A nanobody against alanyl-tRNA synthetase

An arginine on a strand of the target, long and positively charged, stood out in a site that also offered a tryptophan, a proline and several leucines and alanines. The target was alanyl-tRNA synthetase from Granulicella aggregans, possibly just one domain of it, and the binder was a nanobody. All structures and outcomes described here were computed, and none was measured.

Target sequence: MTDTRLTFTSQVTDIRLESRSGLAARWQIALEHTLFTSASSTGTLLAIAPSGARLEVPVLGVVEEDGTVWHIVDKPLTDGTEVTGTLAEFLA

Starting nanobody: QVQLQESGGGLVQAGGSLRLSCAASGSIFRIIISGWYRQAPGKEREFVATIDFNGIADYADSVKGRFTISRDNAKNTVYLQMNSLKPEDTAVYYCAVVAFPIGGDHFWEIYWGQGTQVTVSS

Computed backbone of the complex, before any changes:
Amino acid sequence: MTDTRLTFTSQVTDIRLESRSGLAARWQIALEHTLFTSASSTGTLLAIAPSGARLEVPVLGVVEEDGTVWHIVDKPLTDGTEVTGTLAEFLA
Amino acid sequence: QVQLQESGGGLVQAGGSLRLSCAASGSIFRIIISGWYRQAPGKEREFVATIDFNGIADYADSVKGRFTISRDNAKNTVYLQMNSLKPEDTAVYYCAVVAFPIGGDHFWEIYWGQGTQVTVSS
């Protein structure tokens, strides 16, 4: 099957802590724009630093709260981080 | 570069108190979790306490009620007040910080101090 996964670009606007044990944590991040929904709630966010360093952050699910979609992740991205999102599956 | 400077360790009698400090310096954009781990000879490094950027603290069961973690955000310093010390608290105590450094990378890192010895005599 040809890769038809939807991608989009956005920026992190907020981060909050969902849970943690010691230094290990689960986070929720908000994006300026997102194609993730409760129906298409998994995929990845790719951040590339100006240095060329790459961080790929799996999206484990979403929570919609008061009109904001929160992306559940296990690696924090601070506000202002630019990301490319890729949905795990194409939506028709 | 982020550097952690620990202080406050030493020798104390059982039942006594010590206060550890860990000052973070360097190119720091945001500290999101600060904490303390410890390692006794022949044992694995173990969790003691952490505090997040919302001020929420978490403790190992073995230290609850005796140890208190706190922070001073203006000084980028985290403290561990250790009361009612026991010989089994003897260990090297390591400061740990999860932070985003300045430099435009926006990637977090875990930074560790060199450790400070705490010895509790019976």
């Amino acid at each position: 099957m040809t890769d038809t996964r939807l991608t989009f670009t956005s920026q992190v606007t907020d981060i909050r802590l969902e849970s943690r044990s010691g230094l290990a944590a689960r986070w929720q991040i908000a994006l300026e724009h997102t194609l993730f929904t409760s129906a298409s709630s998994t995929g990845t966010l790719l951040a590339i630093a100006p240095s060329g360093a790459r961080l790929e952050v799996p999206v484990l699910g979403v929570v919609e709260e008061d009109g904001t979609v929160w992306h559940i992740v296990d690696k924090p991205l601070t506000d202002g981080t630019e990301v490319t999102g890729t949905l795990a599956e194409f939506l028709a | 570069q982020v550097q952690l400077q620990e202080s406050g360790g030493g020798l104390v009698q059982a039942g006594g108190s010590l206060r550890l400090s860990c000052a973070a310096s360097g190119s720091i954009f945001r500290i999101i979790i600060s904490g303390w781990y410890r390692q006794a000879p022949g044992k694995e490094r173990e969790f003691v306490a952490t505090i997040d950027f919302n001020g929420i603290a978490d403790y190992a069961d073995s230290v609850k009620g005796r140890f208190t973690i706190s922070r001073d955000n203006a000084k980028n310093t985290v403290y561990l007040q250790m009361n009612s010390l026991k010989p089994e608290d003897t260990a090297v105590y390591y400061c740990a910080v999860v932070a985003f450094p300045i430099g435009g990378d926006h990637f977090w890192e875990i930074y560790w101090g060199q450790g400070t010895q705490v010895t509790v005599s019976s």

Residues are numbered sequentially along each chain, without an antibody numbering scheme. In the starting model, the binder's CDR2 met target Arg20 through Thr50, Asp52 and Ile56, while framework residues Tyr37 and Trp112 lay against target Leu23. CDR1 reached target Trp27, and CDR3 spread from the target loop around Pro76 to the strands bearing Ala49 and Leu55. Each step was made on the baseline, the best design up to that point, and judged against it.

The first swap, Phe29Tyr in CDR1, was predicted to be advantageous and entered the baseline. Phenylalanine had rested on target Thr78. Tyrosine kept that contact and also touched target Asp79, forming a hydrogen bond with it. The added hydroxyl probably suited a ring lying so near a carboxylate.

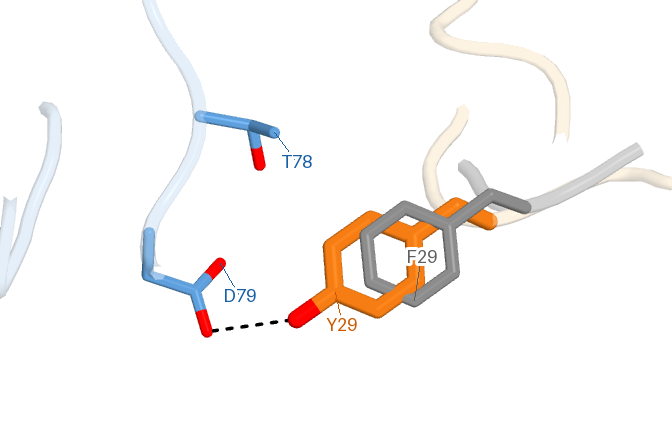
Phe29Tyr beside target Thr78 and Asp79, with the old side chain in gray, the new one in orange and target residues in blue. Here and below, any dashes link polar atoms that lie close in one sampled model; only those that persist from model to model count as bonds in the text.

Ile56Leu in CDR2 and Phe100Met in CDR3 were together predicted to be damaging, and the baseline stood. Ile56 had made a backbone hydrogen bond to target Arg20, and Phe100 had covered target Pro76, Leu77 and Thr78. The variant could not be placed reliably. A flexible methionine may have replaced the flat ring poorly, but the two effects could not be separated.

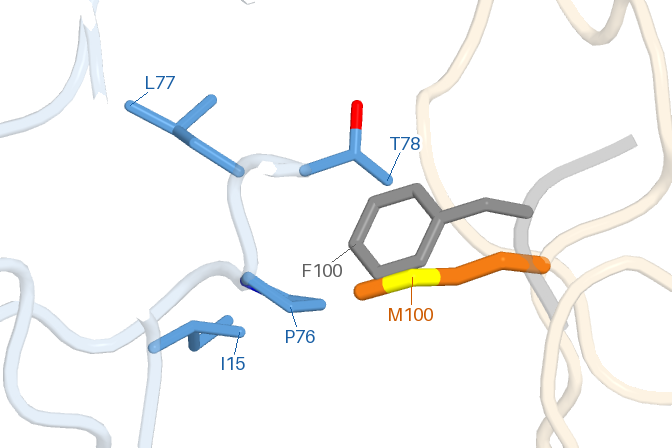
Phe100Met with target Ile15, Pro76, Leu77 and Thr78.

For Phe107Tyr in CDR3, the prediction was severely damaging, and the swap was dropped. Phenylalanine had occupied a largely nonpolar patch of target Ala47, Ile48, Ala49, Leu55 and Thr81. With tyrosine, no convincing complex emerged. Its hydroxyl plausibly lacked either room or a hydrogen-bond partner there.

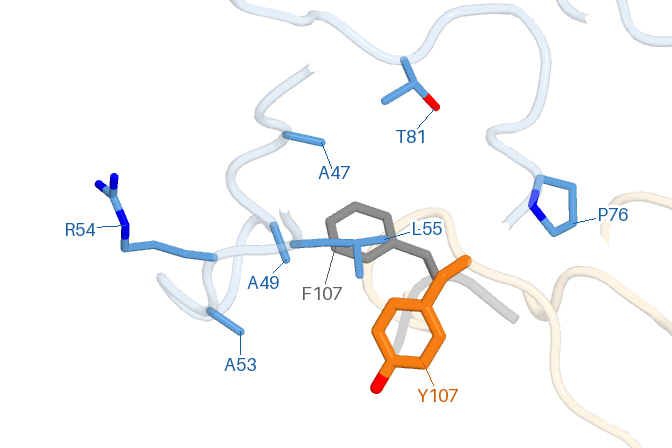
Phe107Tyr among target residues including Ala47, Ala49, Leu55 and Thr81.

The next step combined Ala57Pro in CDR2 with Trp108Glu in CDR3 and was predicted to be advantageous, so both were kept. Position 57 only grazed target Arg20 before and after. Glu108 preserved the tryptophan's contact with target Pro76 and added a salt bridge to target Lys75. Nearby, binder Phe107 reached target Leu77, while binder Asp105 lost its hydrogen bond to target Ser51. The charge pair was a likely contributor, though proline may also have helped by stiffening CDR2.

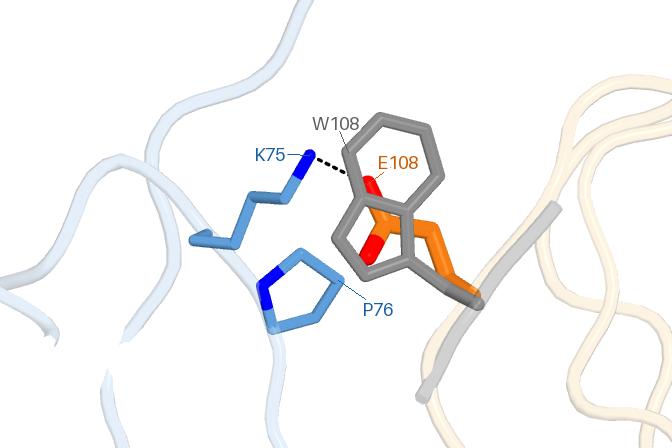
Trp108Glu beside target Lys75 and Pro76.

Ile32Arg in CDR1 was predicted to be highly damaging and was discarded. Isoleucine had touched target Trp27 and Pro76, whereas arginine retained only Trp27. Binder Tyr29 also lost its contact with target Thr78 and its hydrogen bond to Asp79, and binder Asp52 parted from target Leu17. A long, charged chain in this nonpolar spot seemed to unsettle the wider interface.

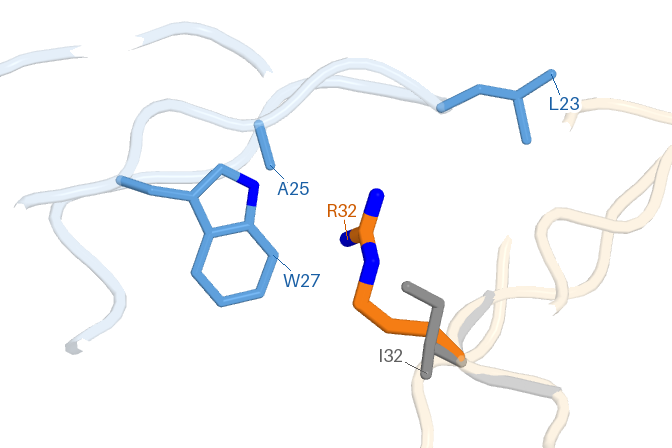
Ile32Arg near target Leu23, Ala25 and Trp27, with the old binder laid onto the new pose.

At the same position, Ile32Leu was predicted to be advantageous and joined the baseline. Leucine lay against target Trp27 and Pro76, as isoleucine had. Binder Asp105 regained its hydrogen bond to target Ser51, while binder Tyr29 lost its bond to target Asp79. That exchange did not explain the gain, although leucine's different branching may have fitted the rings better.

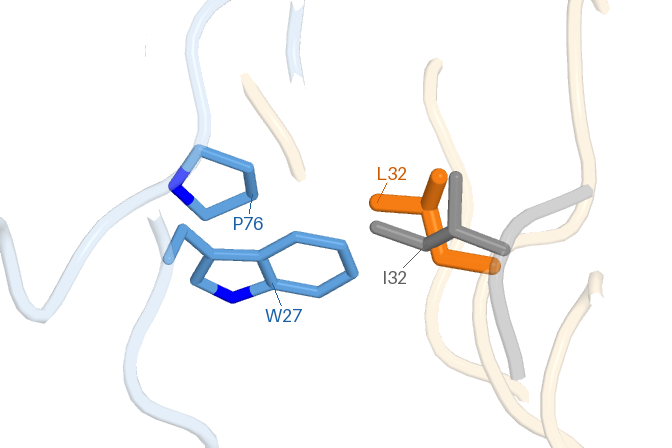
Ile32Leu with target Trp27 and Pro76.

Leu32Ile, Phe100Leu, Asp105Ser and Phe107Pro, made at once, were predicted to be severely damaging, and none was retained. No dependable arrangement of the chains was found. Besides undoing the previous gain, the step removed the Phe100 ring from target residues 76 to 78, the Phe107 ring from the patch around target Ala49 and Leu55, and the carboxylate that had bonded to target Ser51. Losing both rings was a plausible cause, and proline may also have distorted CDR3.

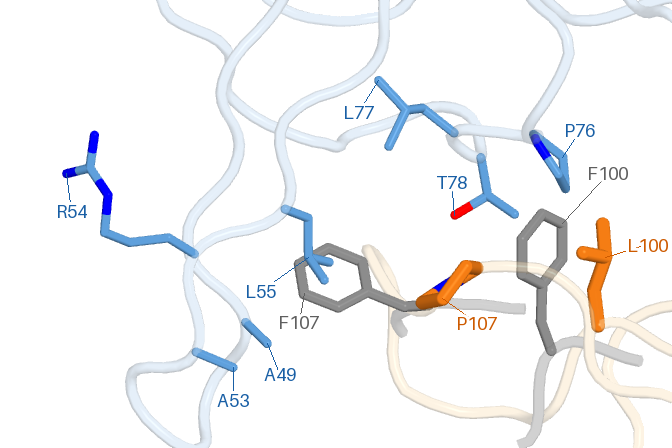
Phe107Pro and Phe100Leu with target residues including Ala49, Leu55, Pro76 and Thr78.

Ala96Trp, at the base of CDR3, was rejected as strongly damaging in the prediction. Alanine had sat against target Leu23, and the tryptophan variant found no reliable placement. With other binder side chains already gathered around that leucine, there was probably no space for an indole.

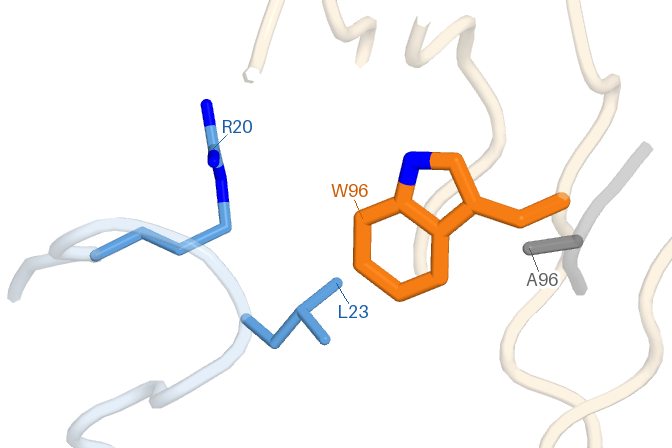
Ala96Trp near target Arg20 and Leu23.

The CDR2 pair Gly55Asp and Asp58Glu was predicted to be advantageous and was carried forward. Position 55 had no lasting contact in either form. Asp58 had only skimmed target Arg20, Ser21 and Gly22, but the longer glutamate formed a salt bridge with Arg20, leaned on Ser21 and hydrogen-bonded to the Gly22 backbone. Binder Tyr29 recovered its bond to target Asp79, and binder Asp105 lost its bond to target Ser51. Although the new local contacts belonged to Glu58, the gain could not be assigned to either swap.

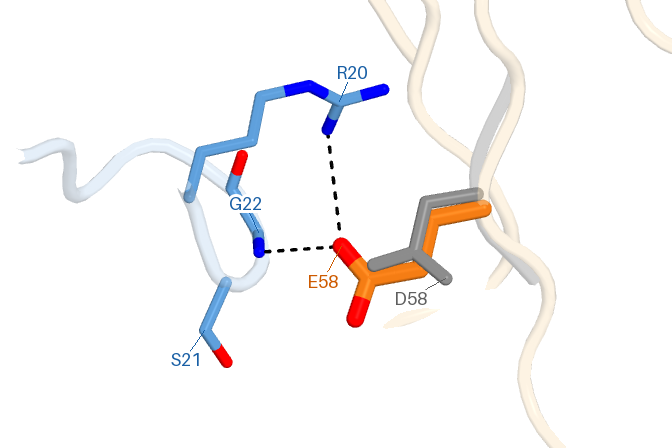
Asp58Glu beside target Arg20, Ser21 and Gly22.

Ile51Gln in CDR2 was predicted to be damaging and was set aside. Both residues lay at the margin of target Arg20. Binder Glu58 slipped off target Ser21, while binder Asp105 bonded again to target Ser51. These shifts explained little, but this position usually faces a nanobody's core, where a polar amide may have supported the loop less well.

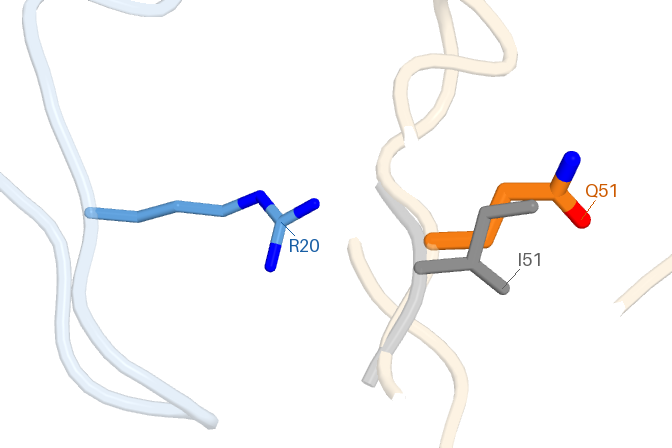
Ile51Gln with target Arg20.

With Ile33Leu in CDR1, the predicted effect was damaging, so isoleucine stayed. Either side chain touched target Arg20 and Leu23, and the only addition was a contact between binder Asp105 and target Ala53. The contacts did not account for the decline.

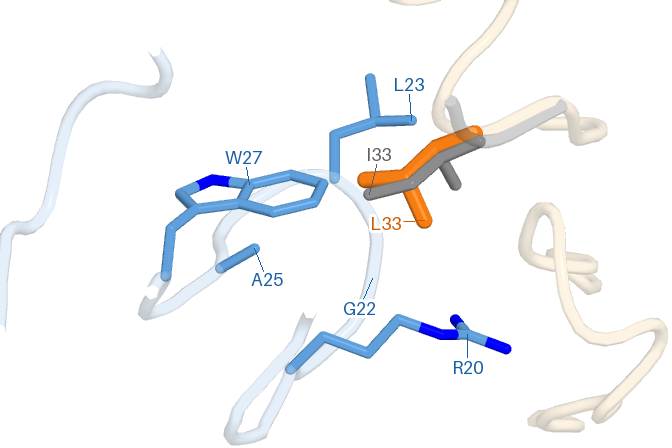
Ile33Leu among target Arg20, Gly22, Leu23, Ala25 and Trp27.

Ile56Thr was predicted to be tolerated, with essentially no change, and the baseline was left alone. The hydrogen bond to target Arg20 persisted. Because it came from the binder's backbone, it presumably depended little on which of these side chains was present.

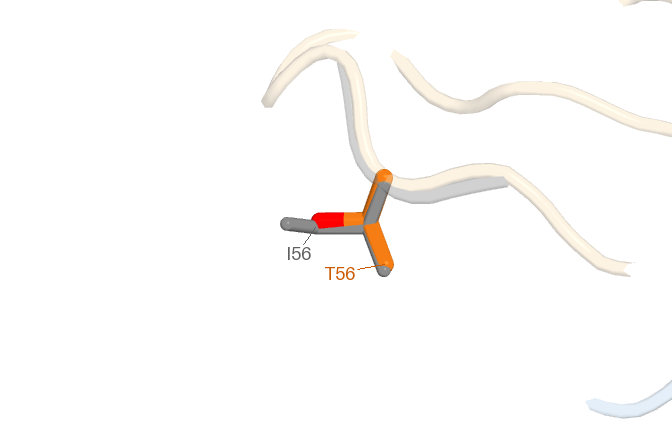
Ile56Thr, with no target residue close enough to be drawn.

Pairing Thr50Val with Glu58Ser in CDR2 was predicted to be damaging, and neither was adopted. Valine still touched target Gly22 but, lacking threonine's hydroxyl, lost the hydrogen bond to target Arg20. Serine made a hydrogen bond to that arginine in place of glutamate's salt bridge and its contacts with target Ser21 and Gly22. Binder Ile33 also left Arg20. A looser hold on the arginine apparently outweighed the contacts that binder Asp105 gained with target Ser51 and Ala53.

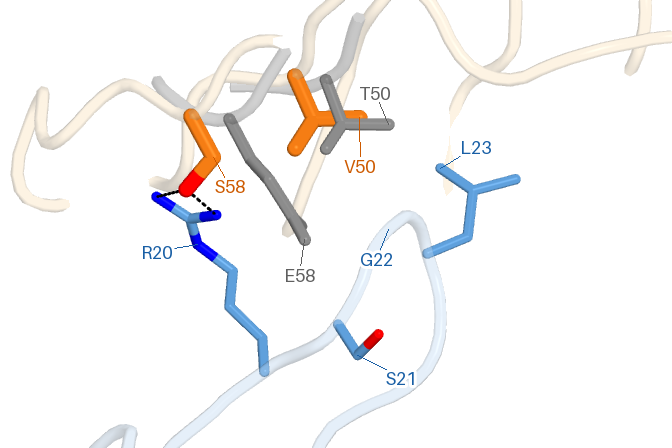
Thr50Val and Glu58Ser along target Arg20, Ser21, Gly22 and Leu23.

Ile56Thr returned alongside the CDR3 swaps Ala99Leu, Ile102Arg and His106Gly, and the set, predicted to be advantageous, became the baseline. Thr56 kept the backbone bond to target Arg20, and positions 99 and 102 had no persistent target contact before or after. His106 had also lacked one, but Gly106 formed a hydrogen bond with target Thr78, backbone to backbone. Binder Asp105 gained contact with target Ala49 and a bond to Ser51, while binder Leu32 left target Pro76 and binder Phe107 left target Ala49. Glycine's flexibility may have let the main chain approach, though its share was not isolated.

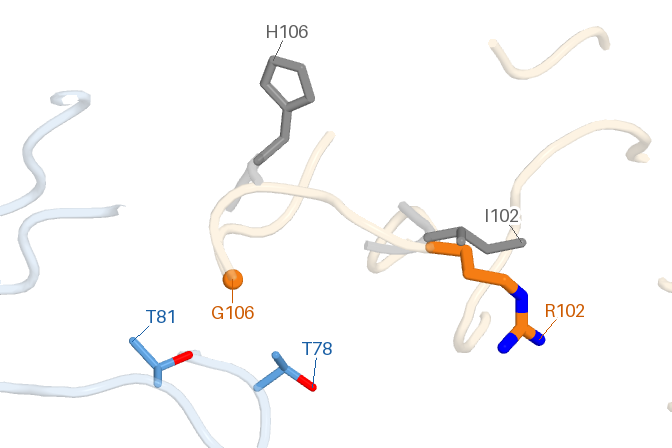
His106Gly and Ile102Arg near target Thr78 and Thr81, with the old binder laid onto the new pose.

Glu58Gly was predicted to be tolerated, making no appreciable difference, and the baseline kept glutamate. Glycine gave up the salt bridge to target Arg20 and the contacts with target Ser21 and Gly22, merely brushing the arginine. Those interactions therefore seemed to be worth little here, perhaps because binder Asp52 already supplied a countercharge. In hindsight, this cast suspicion on Thr50Val in the earlier pair.

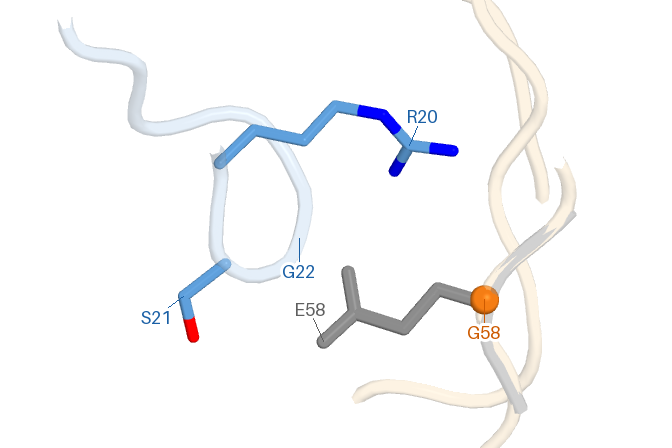
Glu58Gly beside target Arg20, Ser21 and Gly22.

Tyr29Asp and Arg30Trp in CDR1, with Ala96Val and Phe100Ala in CDR3, were predicted to be severely damaging and were not kept. Asp29 lost tyrosine's hold on target Asp79, possibly through charge repulsion. Trp30 settled on target Ile15, which arginine had scarcely reached, and Val96 stayed against target Leu23. Ala100 kept target Thr78 but gave up Ile15, Pro76 and Leu77. Elsewhere, binder Ile33 and Val98 left target Leu23, and binder Phe53 left target Trp27. Fresh contacts with target Pro76 and Trp27 evidently did not compensate, and no single swap could be blamed.

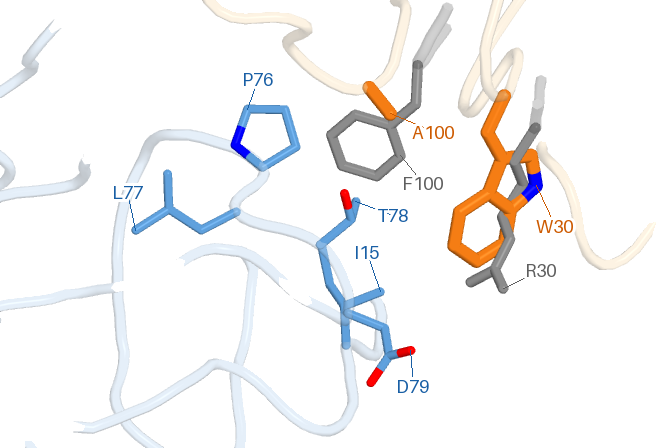
Phe100Ala and Arg30Trp with target Ile15 and the loop from Pro76 to Asp79.

Leu32Val in CDR1 and Asp105Glu in CDR3 were jointly predicted to be damaging, leaving the baseline in place. Valine still touched target Trp27, and glutamate kept aspartate's contact with target Ala49 and hydrogen bond to Ser51. The visible loss was the salt bridge between binder Glu108 and target Lys75, suggesting that one or both changes in length had shifted CDR3.

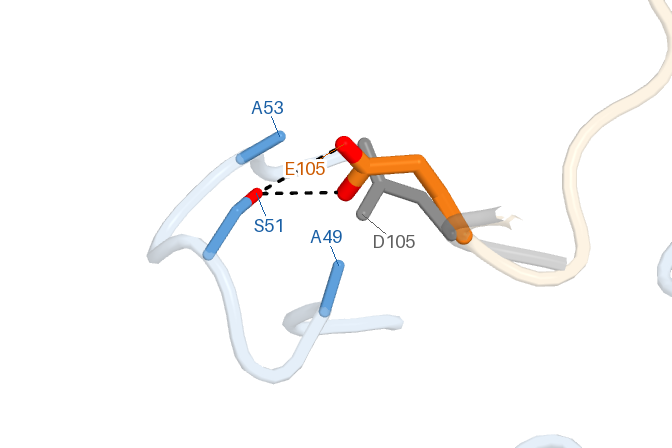
Asp105Glu with target Ala49, Ser51 and Ala53.

The best design overall carried Phe29Tyr, Ile32Leu, Gly55Asp, Ile56Thr, Ala57Pro, Asp58Glu, Ala99Leu, Ile102Arg, His106Gly and Trp108Glu. It was predicted to be far better than the starting nanobody, and its interface was modelled with confidence.

Final nanobody: QVQLQESGGGLVQAGGSLRLSCAASGSIYRILISGWYRQAPGKEREFVATIDFNDTPEYADSVKGRFTISRDNAKNTVYLQMNSLKPEDTAVYYCAVVLFPRGGDGFEEIYWGQGTQVTVSS

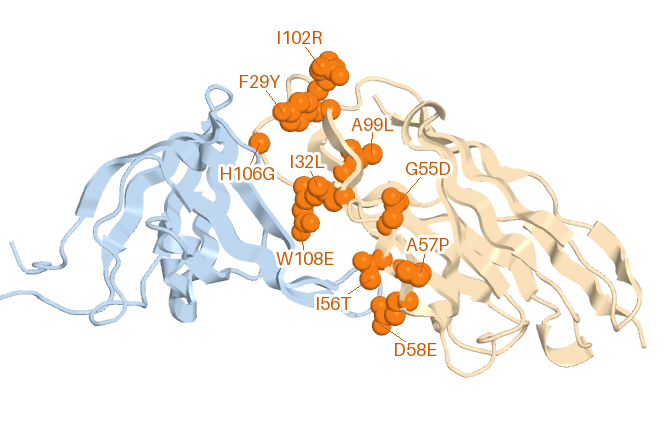
The whole final complex, with the target in pale blue, the binder in pale orange and side chains that differ from the start as orange spheres.

The predictions favored a binder with closely fitted nonpolar side chains: Phe100 over the target's Pro76 loop, Phe107 on the patch around target Leu55, Leu32 against target Trp27, and Ile33 and a small Ala96 beside target Leu23, which binder Tyr37, Val98 and Trp112 also enclosed. Around target Arg20, the favored designs kept the binder's Thr50 hydroxyl and Asp52 carboxylate, whereas Glu58 was dispensable and position 56 accepted isoleucine or threonine. Tyrosine was preferred at binder position 29, near target Asp79. Binder Glu108 facing target Lys75 and binder Gly106 beside target Thr78 each belonged to a favored combination.

The predictions argued against arginine at binder position 32, great bulk at 96, a ring hydroxyl at 107, glutamine at 51 and leucine at 33, and against every tested combination that removed the aromatic ring at 100.